# Design review: a helical minibinder for D-ribose pyranase

Target, D-ribose pyranase from Lacticaseibacillus: MKKGVLLNSQISAVVADMGHWDTLGIGDLGMPVPKGTKKIDLSVKMGTPDLITVLRTTLTELEIQRVFLASEMKTENPKQLASIKKTVGDVPIVFIPQMELQDKVANTKAFVRTGEASHYSNVILESGVTF

Starting binder, 75 residues: SKEFEERMKMLMDKQAESMEEHKKELERIIKMAKSPKNLKEELEDFMEQLGKAMKYYERQYMKIFKAEMEELAKQ

Co-folded model of the target and the binder:
């Protein structure tokens, strides 16, 4: 079987194909995903899998340089924001309105839909380089 | 070199886009502040994220510069 922490084949394929500046979305059950954008639906039921589990697992294989989050998360979901900050560490976060975040999904290589049910629980990850 | 020039221009353009995004966030923070305490907390977080972004770009410029110095040393 595949070694390592990230075992999901669909996420693994996207990450392997991503170059510098390419983006990947990971988010909640309610995030609109435009037609034409690849959607990787991991949801099983409300809350499962949660955002942080999928995010942390993805970051074992993806070098990121920026994270885009909804500005609304600061007031409407501060607990999730704190968890995301801990998970991404020293990687800078850019806050933009939720509507702008939704627009950015159209330019992602894929959007990973989790079972996350808390509001505004969406991240857009911008790939850096390891060299 | 041409590779150096291209990498520098791309990085400068990306940094400019990043700074514009930070400017918009700062404007939203100031406009939407609920109290002096709330504004202070938002500004502290904003400065932290801006500082991380600046460190990222500094590292990227140094990588590009180091690569060019290595190429020049081969000539």

The site on the target centered on strand residues W21, Q65, R66, F68 and I93 to I96. Loops supplied H20, G89 to P92 and F131, while helices added the polar S71, E72, K74, K85 and E100. Every structure and outcome here was computed, and binding was never measured.

Each variant was made from the baseline, the best design at that point. Target residues are marked as such below; all others belong to the binder.

## The surface around target R66 and P92

Q49->M + K52->A, both in helix 2, was disfavored by the calculation relative to the starting design. It exchanged polar side chains for nonpolar ones, but neither design could be placed reliably on the target, so contacts offered no explanation.

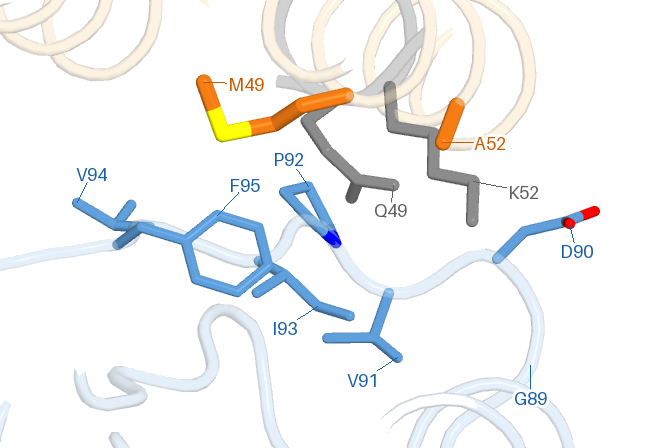
Q49->M + K52->A with target G89 to F95; in close-ups, old side chains are gray, new ones orange and target residues blue. In every panel, a dashed line is a polar contact in that particular model; only those that persist from model to model count as bonds in the text.

S18->V + A53->Q was expected to help and became the baseline. The binder now had a defined position, with V18 in helix 1 against target R66 and Q53 in helix 2 against target R66 and P92. Valine adds nonpolar surface suited to an arginine's stem, and glutamine reaches farther than alanine. Either mutation, or both, could have produced the gain.

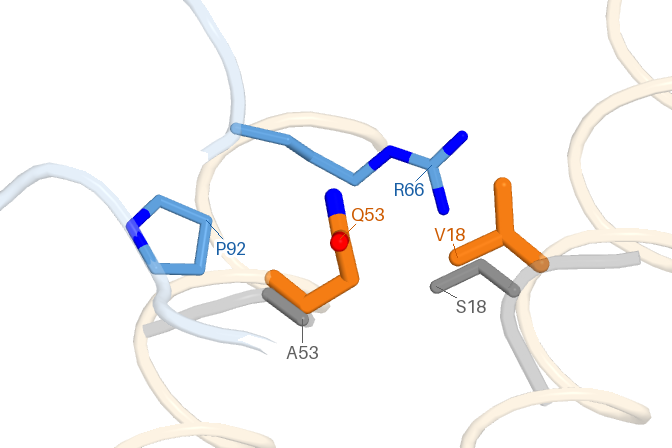
S18->V + A53->Q beside target R66 and P92.

The calculation disfavored D45->W + Y56->R, in helix 2. In the baseline, D45 formed a salt bridge with target K85, and Y56 hydrogen-bonded to target H20 and Q65 while resting against the latter. The variant had no dependable placement. Losing the acid or the aromatic ring might have been responsible, but the pair did not separate them.

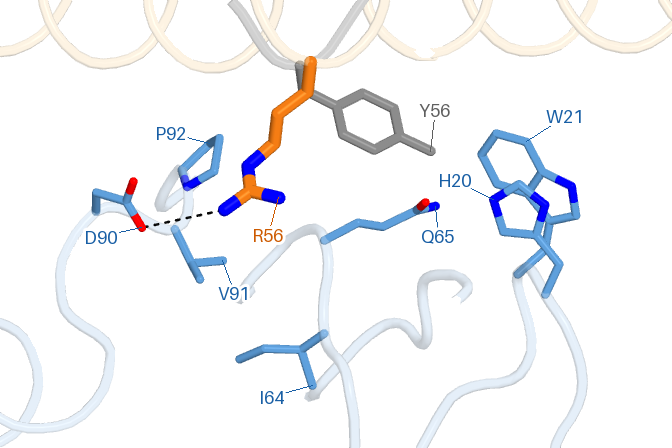
Y56->R with target H20, W21, I64, Q65, D90, V91 and P92.

E21->D, in helix 1, was expected to enhance affinity and was carried forward. Aspartate keeps glutamate's charge on a side chain one carbon shorter, and both formed a salt bridge with target R66. That unchanged pairing left the improvement unexplained.

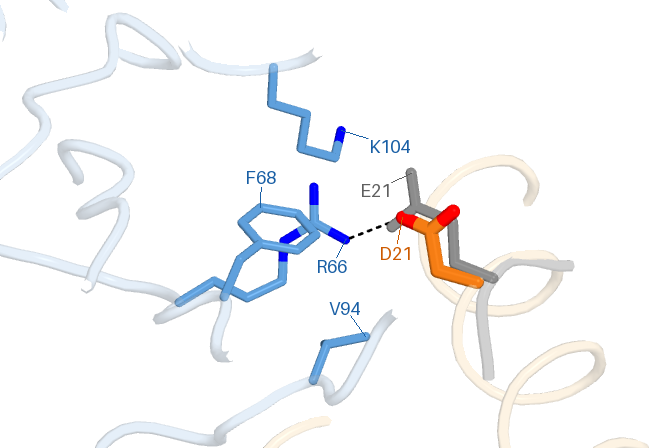
E21->D with target R66, F68, V94 and K104.

## The patch at target H20 and W21

Y56->W was strongly favored and joined the baseline. Tyrosine had lain against target Q65 and hydrogen-bonded to it; tryptophan gave up that bond and packed against both target Q65 and W21. In helix 1, M10 and L11 now also met target W21, and V18 reached target V94. The larger ring probably completed a nonpolar cluster involving both helices. This apparently outweighed the loss of D21's salt bridge to target R66 and R28's hydrogen bond to the backbone of target F95.

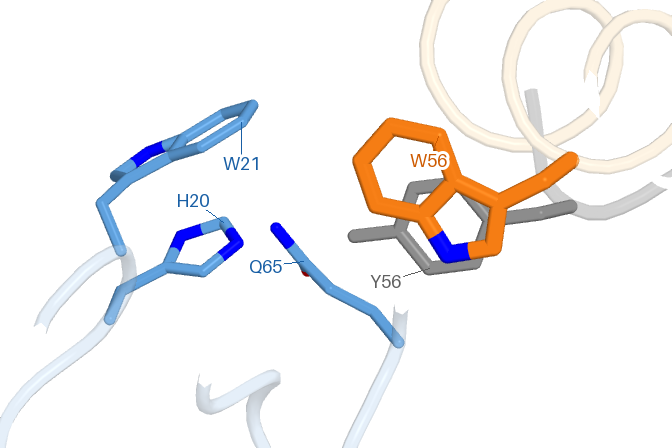
Y56->W beside target H20, W21 and Q65.

Q60->M, a turn farther along helix 2, was expected to reduce affinity sharply. Glutamine had made no lasting contact, and methionine only grazed target H20. Elsewhere, L11 left target W21, V18 and D21 left target V94, and the earlier links from D21 to target R66 and R28 to target F95 returned. This suggested a slip toward the previous arrangement, though the local contacts did not show why.

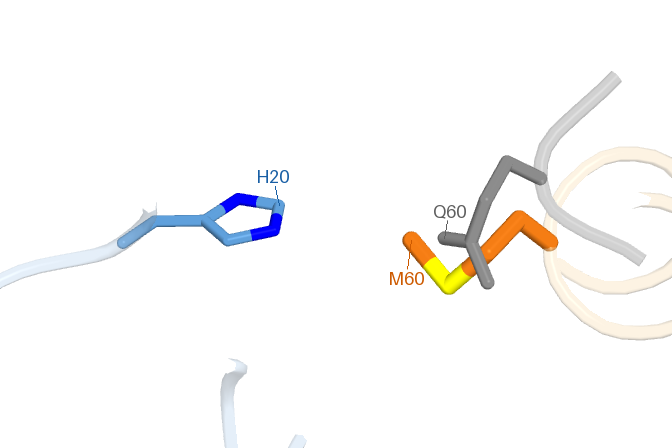
Q60->M with target H20.

In helix 1, M10->Y was strongly disfavored. Methionine had packed against target W21, whereas tyrosine hydrogen-bonded to it. L11 lost target W21, and V18 and D21 lost target V94. Meanwhile D21 paired with target R66, and R28 bonded to target E100 and the backbone of target F95. A flexible, nonpolar side chain seemed to suit this cluster better than a rigid ring with a polar tip.

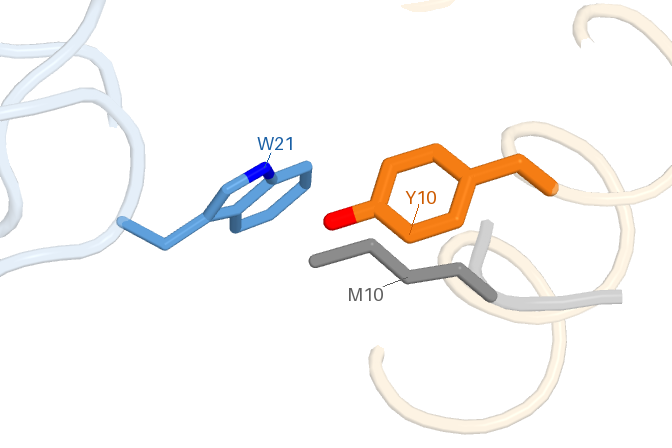
M10->Y next to target W21.

R7->K + Q60->M was expected to hurt considerably. Neither arginine nor lysine at position 7 in helix 1 engaged the target steadily, and M60 again brushed target H20. V18 separated from target V94, while D21 traded target V94 and I96 for the salt bridge to target R66. Given its effect alone, Q60->M was the likely cause.

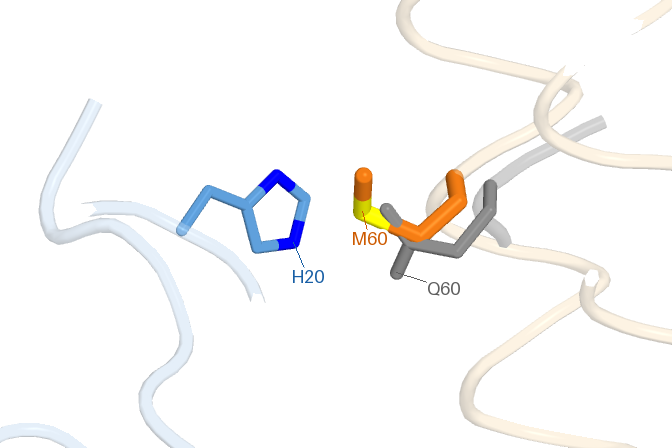
The Q60->M mutation and target H20.

## Along helix 2

The calculation strongly disfavored E44->K + Q60->M. Neither position held a steady contact before or after. Even so, M10 and L11 came off target W21 and V18 off target V94, as D21 regained target R66 and R28 the backbone of target F95. Because M60 made no persistent contact with target H20 here, that touch was unlikely to explain the cost of methionine.

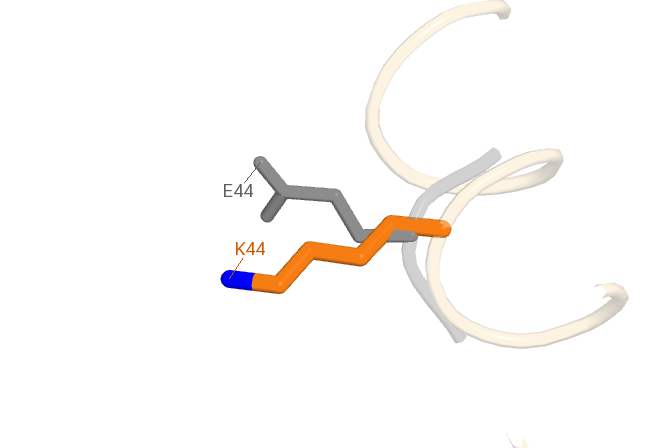
E44->K, with no target residue near enough to draw.

E44->K + M62->E left predicted affinity about the same, and the baseline stayed. Old and new side chains alike lacked steady contact with the target, which may be why the altered charges were tolerated.

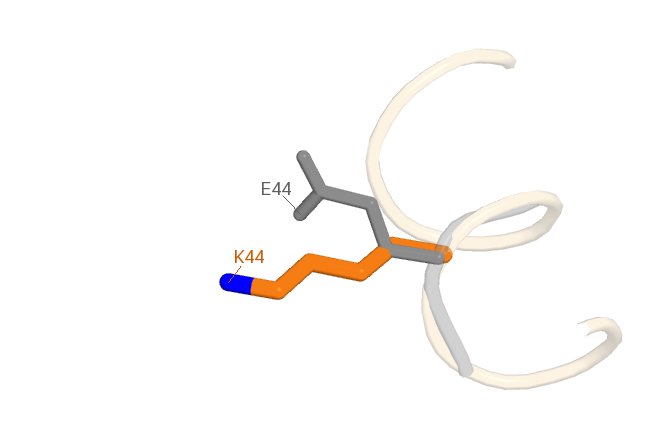
The E44->K mutation, with no target residue within drawing distance.

For Q53->I, the expected result was a large reduction in affinity. Glutamine had hydrogen-bonded to target R66 and rested on target P92; with isoleucine, the binder's placement became uncertain. Isoleucine is shorter, branches near the backbone and cannot form a side-chain hydrogen bond, so the position probably depended on glutamine's reach and polar amide.

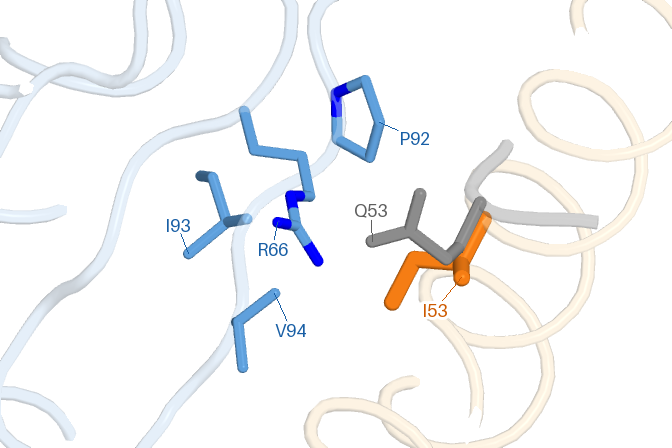
Q53->I with target R66, P92, I93 and V94.

On its own, M62->E was neither favored nor disfavored, and it was not adopted. Neither residue engaged the target consistently, in keeping with a position outside the interface.

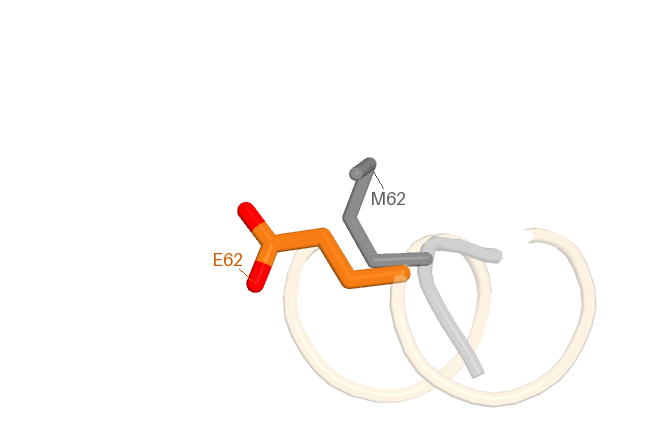
M62->E, with no target residue close enough to show.

D45->R was expected to hurt greatly. Aspartate's salt bridge with target K85 gave way to a complex that could not be modelled with confidence. Arginine may have repelled the lysine, but loss of the negative charge was the simpler inference, as it also fit the earlier variant containing D45->W.

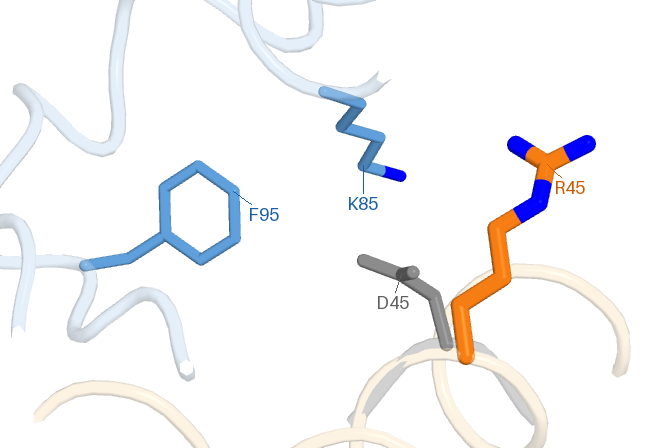
D45->R, laid onto the baseline's pose, with target K85 and F95.

Q60->M + M62->E was heavily disfavored. M60 made glancing contact with target H20, and position 62 still had no steady partner. V18 lost target V94, D21 exchanged target V94 and I96 for target R66, and R28 recovered its bond to the backbone of target F95. Since M62->E alone had been neutral, the result pointed to Q60->M.

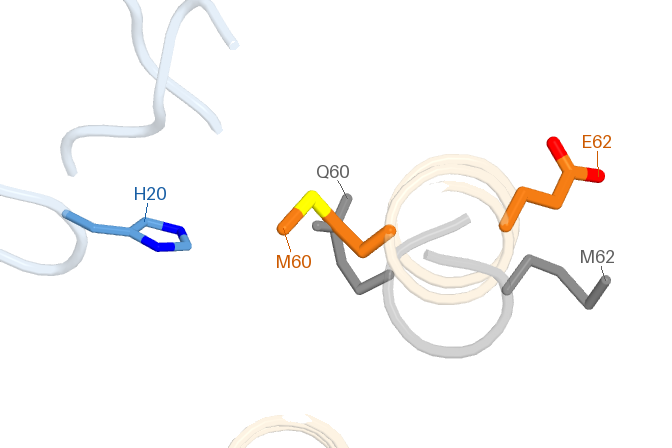
Q60->M + M62->E with target H20.

## Charged positions in and around the interface

K24->Y + E25->M, in helix 1, was expected to reduce affinity substantially. K24 had formed a salt bridge with target E100, whereas tyrosine found no steady partner. E25 had hydrogen-bonded to target S71, paired with target K74 and lain against target F95; methionine offered only packing, on target V94 and F95. V18 lost target V94 and D21 lost target V94 and I96, while new salt bridges joined D21 to target R66 and R28 to target E100. This polar edge appeared to prefer complementary charges, although neither mutation was tested alone.

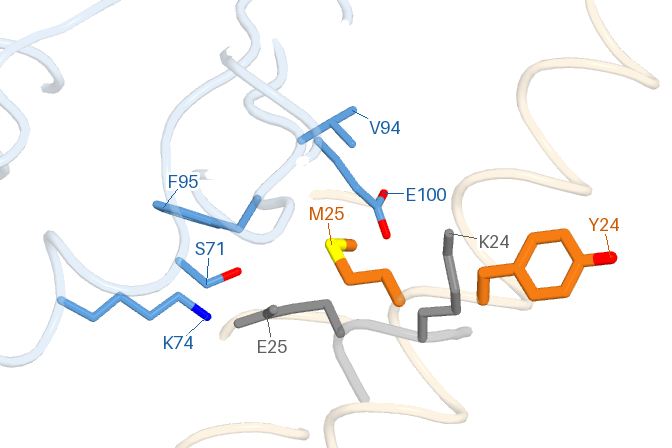
K24->Y + E25->M with target S71, K74, V94, F95 and E100.

E44->K alone, in helix 2, was expected to make little difference and was not kept. Neither charge had a stable partner on the target, in contrast to the neighboring D45.

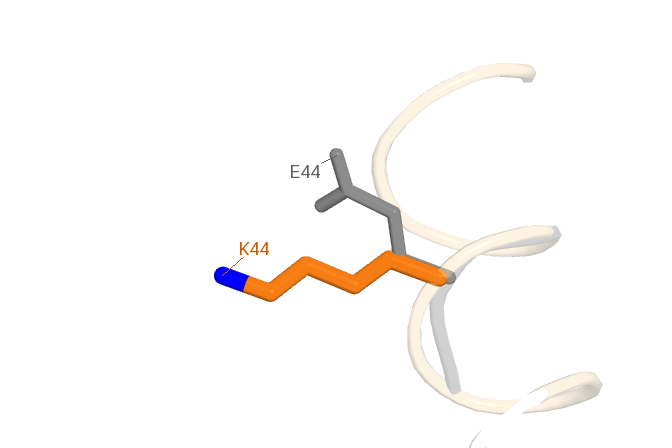
E44->K, with the target too distant for any residue to be drawn.

## What the target wants from a binder

The best design carried S18->V + E21->D + A53->Q + Y56->W. The calculation favored it strongly over the start and modelled its interface with confidence.

Final binder: SKEFEERMKMLMDKQAEVMEDHKKELERIIKMAKSPKNLKEELEDFMEQLGKQMKWYERQYMKIFKAEMEELAKQ

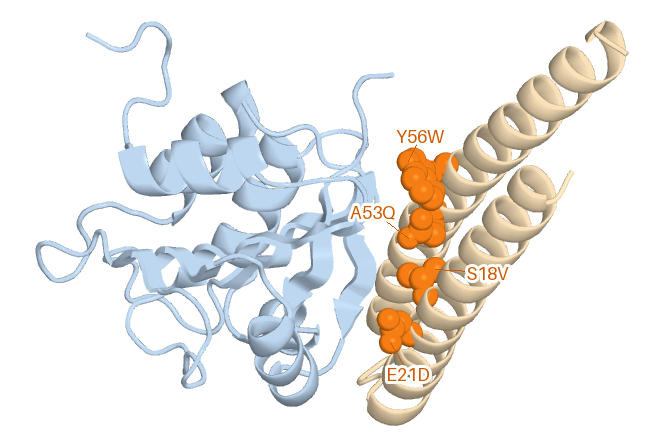
The whole final complex, with the target pale blue, the binder pale orange and side chains that differ from the start as orange spheres.

The predictions favored nonpolar packing around target W21, supplied by tryptophan at 56, methionine at 10, L11 and K14. Next to it, they favored a small hydrophobe at 18 against target R66 and V94, aspartate over glutamate at 21, and glutamine at 53 to hydrogen-bond with target R66. Y57 also bonded to target R66, and Q49, K52 and K63 to the backbone of target I93, G89 and F131, respectively, though none was tested singly.

Around this core, the favored designs matched charges: D45 with target K85, K24 with target E100, and E25 and E42 with target K74. Positions 44 and 62 tolerated the charge changes tried.

The predictions argued against tyrosine at 10, arginine at 45, isoleucine at 53 and removing the charges at 24 and 25 together. They also favored keeping glutamine over methionine at 60, despite its lack of steady contact. Restoring the salt bridge from D21 to target R66 was no sign of progress: once W56 was present, it returned only in strongly disfavored variants that had lost V18's packing on target V94.